# A nanobody against a helical face of a HEPN domain-containing protein

A helical surface that mixes exposed hydrocarbon with charges of both signs poses a double problem: a binder must cover the nonpolar side chains without stranding the charged ones away from water. The site examined here, on a bacterial HEPN domain-containing protein, was of this kind, and the binder was a 122-residue nanobody. Every structure and outcome below was computed by prediction, and none was measured.

Target sequence: MLQKDQLQELSQLKLKDAKTLLTNNSYDSSFYLCGYAIELALKARICITLQWDGYPSTRKEFQNFNSFKTHDLEILLRLSGIEKKIVMDYILEWSEVINWNPEIRYDPPGTIDKEKAQMMINSTQTILEAI

Starting nanobody: QVQLQESGGGLVQAGGSLRLSCAASGSDFEIYVGGWYRQAPGKEREFVATIDDDGDTSYADSVKGRFTISRDNAKNTVYLQMNSLKPEDTAVYYCAVAEYSRERGYRLITYWGQGTQVTVSS

A model of the two together, with the target as the first chain:
Amino acid sequence: MLQKDQLQELSQLKLKDAKTLLTNNSYDSSFYLCGYAIELALKARICITLQWDGYPSTRKEFQNFNSFKTHDLEILLRLSGIEKKIVMDYILEWSEVINWNPEIRYDPPGTIDKEKAQMMINSTQTILEAI
Amino acid sequence: QVQLQESGGGLVQAGGSLRLSCAASGSDFEIYVGGWYRQAPGKEREFVATIDDDGDTSYADSVKGRFTISRDNAKNTVYLQMNSLKPEDTAVYYCAVAEYSRERGYRLITYWGQGTQVTVSS
């Protein structure tokens, strides 16, 4: 089980690492870590909404909670209880991040340019502050 | 195919009013959240106002008390009434509409309009 406060701390660390990767011209990896920052923040928000101390992390802990075993940011947003807030106030930023998934780690090098990585970081920062 | 048709922009003197309209056409879909964004020259696109399916609204601080968002569900149309216009309101205004697509497993889909110019002169 991942504690709510650990998820929040890891989320901020992923964003910090993504910013570091951007300044070192590692745009694909910067973009990739931003998606995980959002995933971790949404999982922390799910814990807040459901009054859970932590998020399931093992096969046994996911027993009867299979819908929570996902990397899909749209599903996690829907489970978080703040979907309407994000759509109402942050649809522009959310549209920048919604298509992220872990499979982009297999994308060819150079798929993400500097401008796209910067936009992803900016949107990620804004969304994390709203979560 | 959903298409958004924006109208109501133009040139107006400071202190004047404009009403923007955004009509969604296509299949029978229901607007979950409708809204307006704007982009001034050399600036990033920014939030102006949104309205949800319950009629609840949200506004940027810069437009509160001057702009009013509304919707007509029978016409699938979202309106922005802009009063007490200022030169700093000059921008291209974009309509955004979000819906849940039943054909795609109830995924949230956002459509953007092509933009309408609003110019407020001193």

Residues are numbered sequentially along each chain, not by an antibody scheme. In the starting model, target V87, M88, I91 and L92 formed a hydrophobic strip, met by the nanobody's framework and its three binding loops, CDR1 to CDR3. Around the strip lay target E74, R78, E83, K84 and D89. Each trial modified the running best, initially the starting nanobody.

## The CDR3 and CDR2 loops

Trial 1 made the substitution I109->K in CDR3, where the isoleucine had no lasting contact with the target. The binder was now predicted to bind more readily, and this design became the running best. The lysine found no steady partner either, while binder Y32 gained contact with target V87 and binder L108 lost it. The contacts did not explain the gain, although lysine generally tolerates exposure to water better than isoleucine.

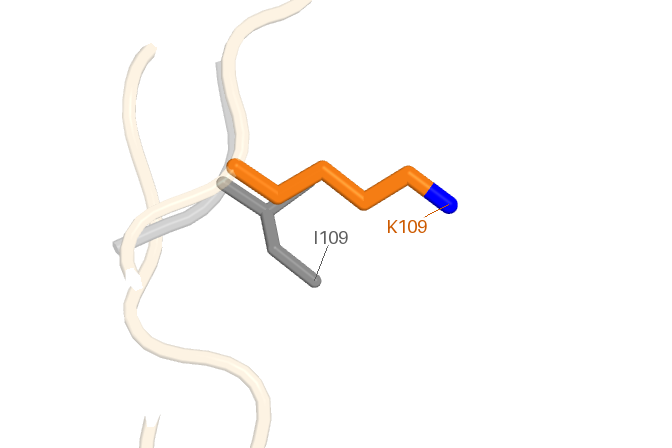
The I109->K site, with the old side chain gray and the new one orange; target residues, blue in other close-ups, were too distant to draw. Here and below, any dashes link polar atoms that lie close in one sampled model; the text goes by what most predictions agree on, which may be fewer bonds.

Trial 2 combined I51->V in CDR2 with L108->Y in CDR3. Binder I51 had only grazed target M88, and the L108 backbone had hydrogen-bonded to target E74. The predicted effect on binding was strongly unfavorable, and the pair was discarded. The tyrosine kept the backbone bond and rested against target E83, which lost its hydrogen bond to binder Y100. The larger ring may have disturbed this polar edge, but neither substitution was tested alone.

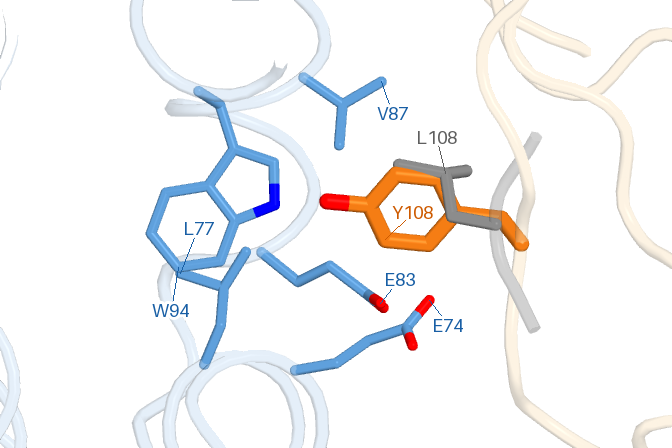
L108->Y among target E74, L77, E83, V87 and W94.

Trial 3 paired I51->F, at the same marginal contact, with Y106->I in CDR3, where the tyrosine had formed a backbone hydrogen bond to target R78. The modeled complex suggested looser binding than for the running best. Binder I106 leaned on R78 without that bond, and F51 still scarcely reached target M88. Either the lost bond or the added bulk in CDR2 could have been responsible.

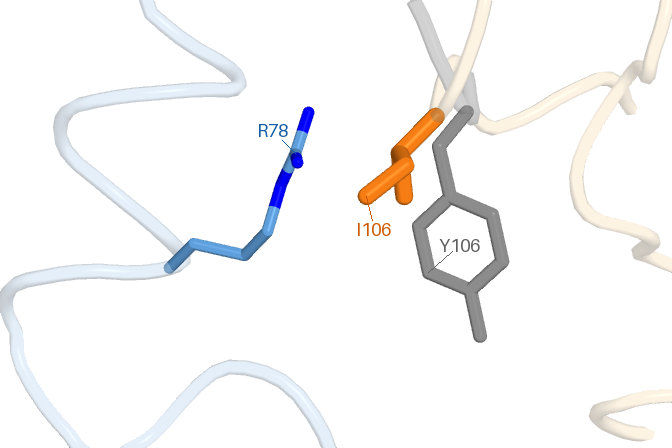
Y106->I beside target R78.

Trial 4 joined I51->V to D56->H, at CDR2 positions that both just brushed target M88. With these substitutions, the complex was expected to be about as stable as before, and neither was kept. Both new side chains remained peripheral. This cast suspicion on L108->Y in trial 2, provided that the histidine was not masking a cost of the valine.

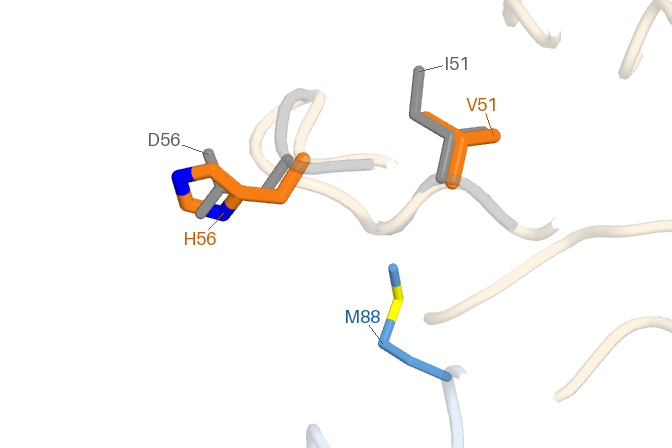
I51->V and D56->H near target M88.

Trial 5 introduced Y106->G and R107->K in CDR3. Next to the backbone bond from Y106 to target R78, binder R107 had formed salt bridges with target D72 and E74. In the prediction, the pair rendered the binder less potent at binding, and it was dropped. Glycine hardly touched R78, while lysine lay against E74 with neither salt bridge. Lysine may have been a poor substitute for arginine's broad guanidinium group, although glycine could also have made the loop too flexible.

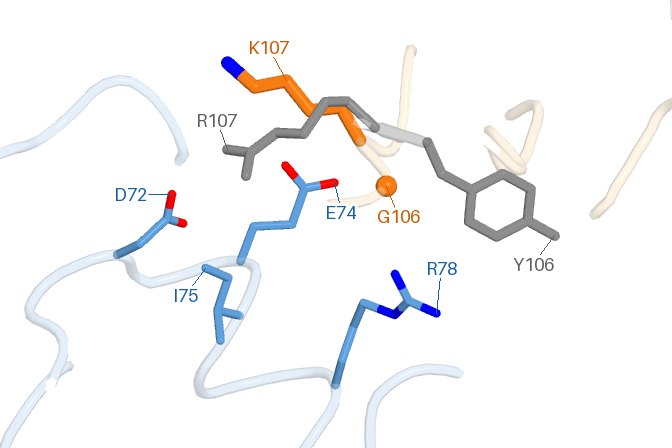
Y106->G and R107->K with target D72, E74, I75 and R78.

Trial 6 applied Y106->E alone to the residue whose backbone bonded to target R78. The variant was computed to be roughly affinity-neutral and was not retained. Glutamate made no persistent target contact, despite its charge being opposite to that of R78. Both the ring and the backbone bond therefore seemed dispensable, so loss of that bond was an unlikely sole explanation for trials 3 and 5.

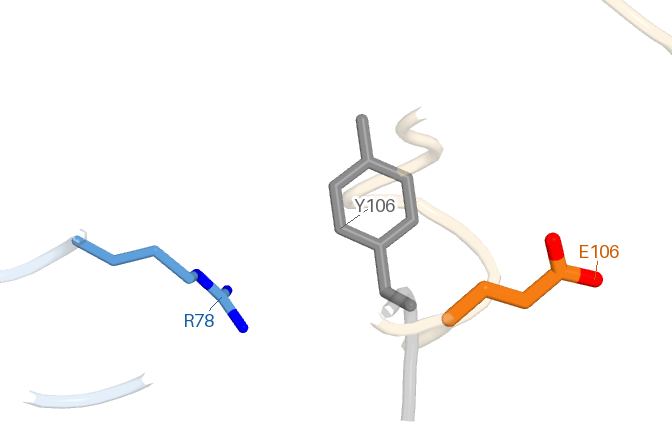
Y106->E shown with target R78.

## The hydrophobic strip and the acidic patch

Trial 7 made T50->D in CDR2, where threonine had rested on target M88 and hydrogen-bonded to its backbone. So altered, the binder was predicted to bind far less readily. It could not be placed reliably on the target, leaving no new contacts to interpret. A plausible cause was the cost of burying a charge beside methionine, where threonine had supplied both a hydroxyl and a nonpolar methyl group.

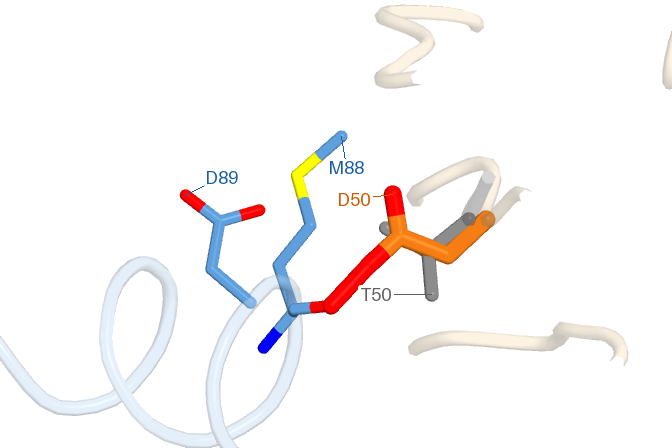
T50->D with target M88 and D89.

Trial 8 introduced A98->W in CDR3, where alanine had only skimmed target V87 and I91. The computed effect on binding was about neutral, and alanine stayed. Tryptophan pressed against both residues, but binder Y32 lost V87, binder W112 lost I91, and binder Y37 lost its hydrogen bond to the I91 backbone. The new packing was perhaps offset by displacement of these neighbors.

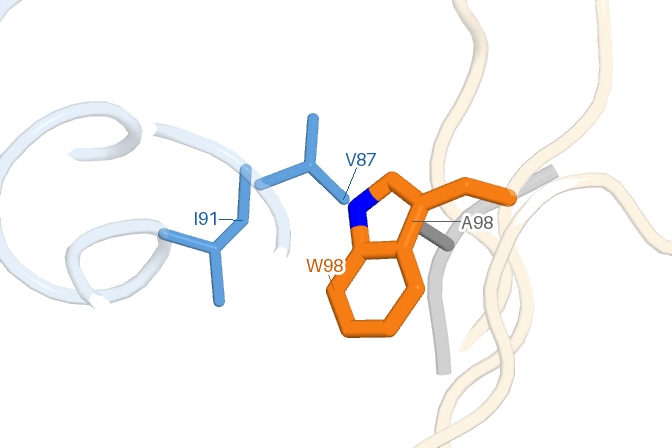
A98->W facing target V87 and I91.

Trial 9 made R107->T, replacing the CDR3 arginine that bridged target D72 and E74. The model indicated much looser binding than for the running best. Threonine barely reached E74, and both salt bridges disappeared. A short, neutral side chain apparently could not serve this acidic patch.

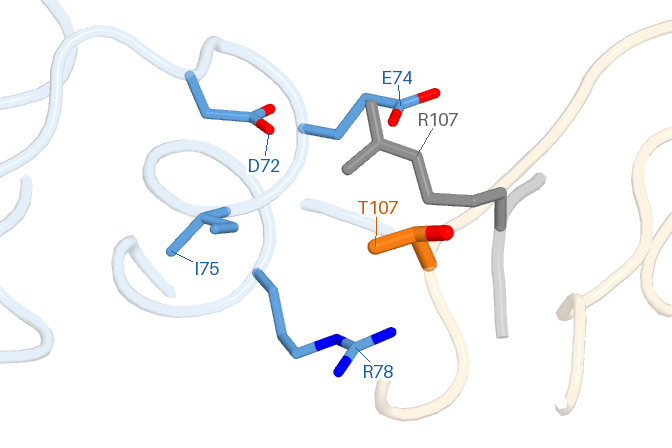
R107->T with target D72, E74, I75 and R78.

Trial 10 exchanged the same salt-bridging arginine through R107->Y. With tyrosine there, the complex was expected to be far less stable, so arginine remained. The ring lay against target E74 and I75, but the salt bridges were absent, as was the backbone bond from binder L108 to E74. Packing seemed unable to replace charge pairing, which none of the three replacements for R107, even lysine, had preserved.

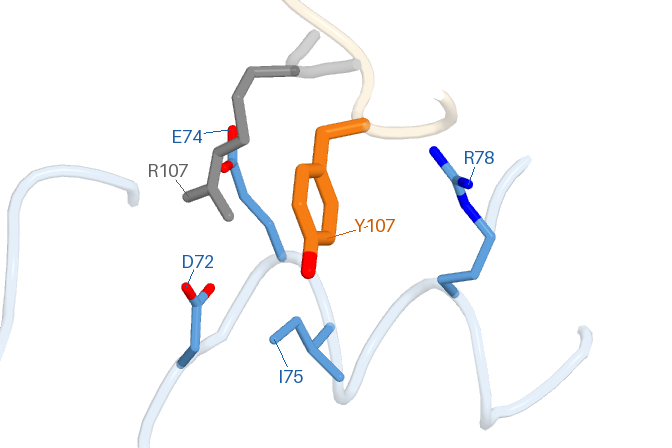
R107->Y with target D72, E74, I75 and R78.

Trial 11 made V33->F in CDR1, where valine had sat against target V87 and M88. The substitution was predicted to leave the binder far less potent at binding and was rejected. No trustworthy arrangement of the complex emerged. Valine probably occupied a space too tight for a phenyl ring, however suitable its hydrophobicity.

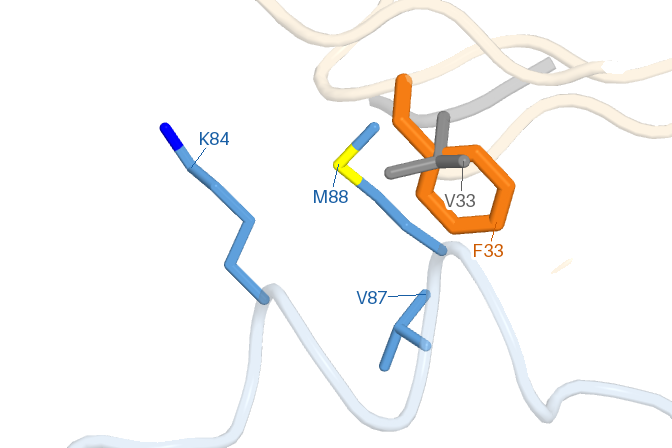
V33->F beside target K84, V87 and M88.

## The center and rim of the interface

Trial 12 introduced S58->H in CDR2, where serine had hydrogen-bonded to target D89. The variant was approximately affinity-neutral in the model and was not carried forward. Histidine also bonded to D89 and added contact with target M88. The position seemed to have room for a larger residue, but the extra contact brought no evident benefit.

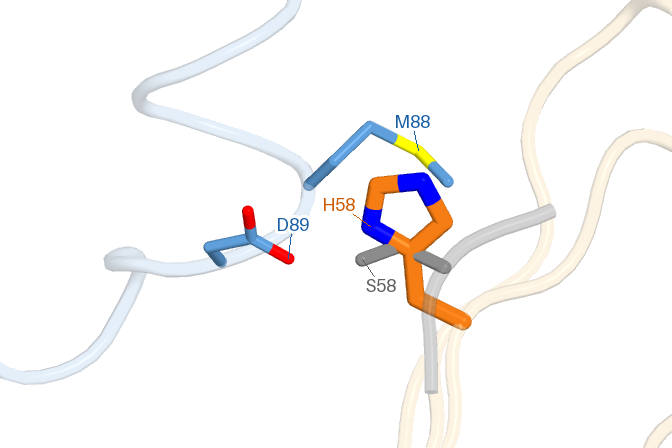
S58->H with target M88 and D89.

Trial 13 made Y32->L in CDR1. The tyrosine had hydrogen-bonded to target E83 and lain across E83, K84 and V87. Carrying leucine, the binder was predicted to bind much less readily, and tyrosine was kept. Leucine held no stable contact with the target, presumably because it lacked the reach and the hydroxyl needed at this boundary between polar and nonpolar surface.

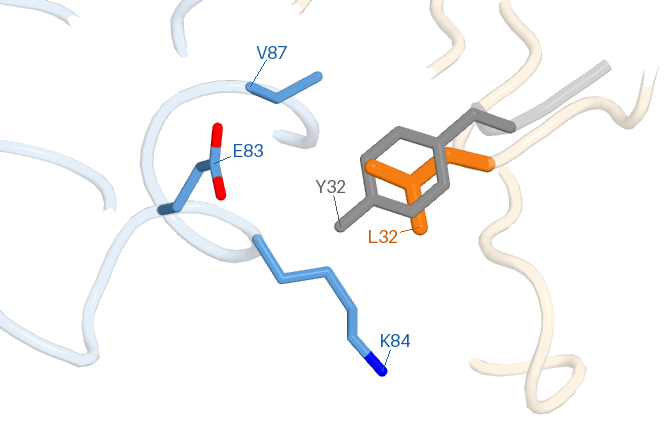
Y32->L near target E83, K84 and V87.

Trial 14 applied A98->L to the CDR3 alanine that lay just within reach of target V87 and I91. The predicted effect on binding was favorable, and this design became the running best. Leucine settled against V87 as binder Y32 gave up that contact, and binder L108 gained packing with target E74. Unlike tryptophan, leucine appeared to fill the gap while sparing the framework contacts with I91.

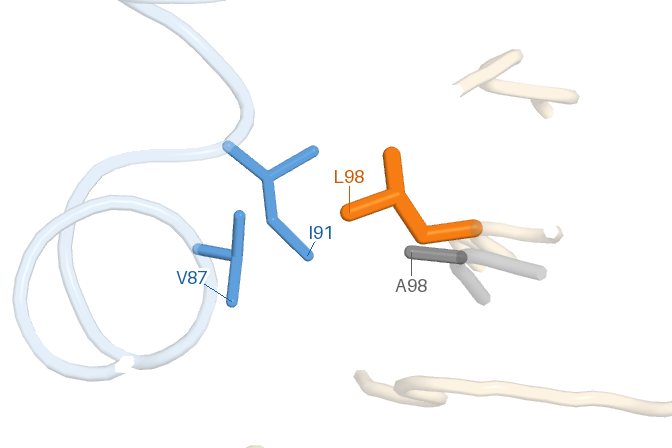
A98->L facing target V87 and I91.

Trial 15 made D56->G in CDR2, removing an aspartate that had glancing contact with target M88. The modeled complex suggested essentially unchanged binding, and the running best stood. Glycine was equally marginal. Together with trial 4, this implied that the side chain contributed little.

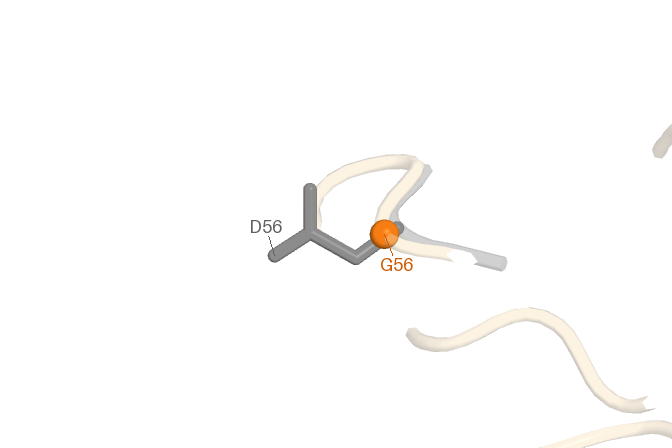
D56->G, with no target residue near enough to draw.

Trial 16 combined S58->R in CDR2 with T110->A in CDR3. The serine had hydrogen-bonded to target D89, and the threonine had rested on target S95. With both substitutions, the complex was expected to be more stable, and the design became the running best. Arginine lay along target M88 and D89 and formed a salt bridge with the latter, while alanine only grazed target I91 and S95. Elsewhere, binder L108 gained contact with target L77 and a backbone bond to target W94, and binder Y32 bonded to target E83. Binder Y100 lost its bond to E83, and R107 its bridge to target D72. The new ion pair, which histidine had not formed, was a plausible contributor, but its effect could not be separated from that of T110->A.

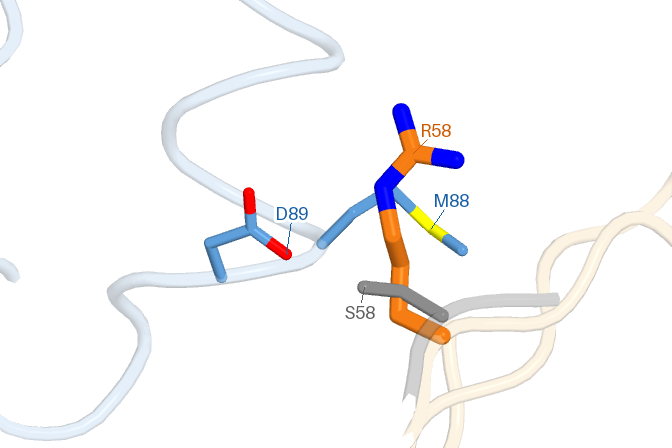
S58->R with target M88 and D89.

Trial 17 made R104->D, reversing the charge of a CDR3 residue with no sustained target contact. The variant was computed to be affinity-reducing and was set aside. Aspartate also lacked a partner, yet binder Y32 lost its bond to target E83, and binder L108 lost contact with target L77 and E83. No direct contact explained this; a shift in the loop or longer-range repulsion from the target's acidic residues was possible.

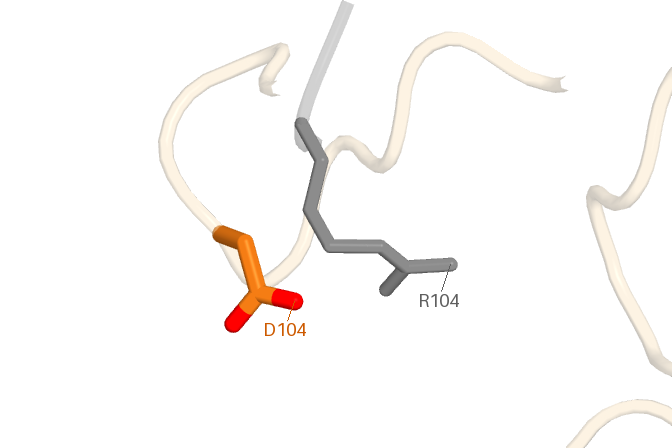
R104->D, with the old binder laid onto the new pose and no target residue close enough to draw.

## The interface as a whole

The best design overall came from trial 16 and carried I109->K, A98->L, S58->R and T110->A. It was predicted to bind far better than the starting nanobody, through a confidently modeled interface. In this complex, binder K109 lay against target I98 and hydrogen-bonded to target N99, contacts not seen when the lysine was introduced.

Final sequence: QVQLQESGGGLVQAGGSLRLSCAASGSDFEIYVGGWYRQAPGKEREFVATIDDDGDTRYADSVKGRFTISRDNAKNTVYLQMNSLKPEDTAVYYCAVLEYSRERGYRLKAYWGQGTQVTVSS

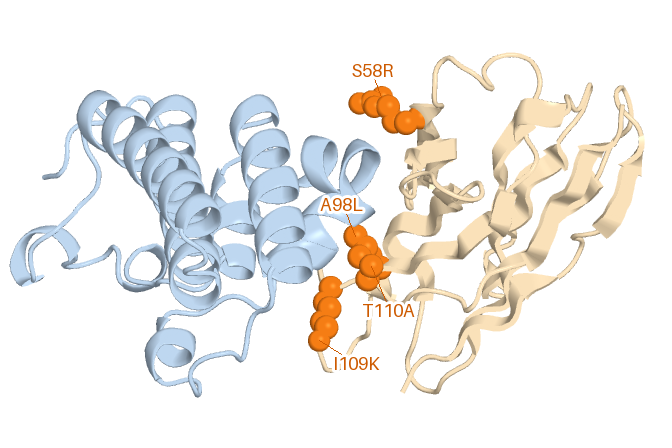
The whole final complex, with the target pale blue, the binder pale orange and the side chains that differ from the start as orange spheres.

Over the hydrophobic strip, the predictions favored closely fitted side chains: a compact valine at binder position 33 and a leucine at 98 against target V87, and a neutral, hydrogen-bonding threonine at 50 against target M88. Framework Y37, R45 and W112 covered the end of the strip at target I91 and L92, but were never varied.

Around the rim, they favored tyrosine at 32 for target E83, arginine at 107 for target E74, lysine at 109 and, together with alanine at 110, arginine at 58 for target D89. Binder D52 and D53, also never varied, paired with target K84, while L108 contributed both packing and backbone hydrogen bonds. Positions 56 and 106 tolerated some change.

The predictions argued against aspartate at 50 or 104, phenylalanine at 33, leucine at 32, an uncharged residue at 107 and, less certainly, tyrosine at 108. Overall, they favored a binder that filled the nonpolar center without crowding it and met the surrounding charges with side chains able to reach and pair with them.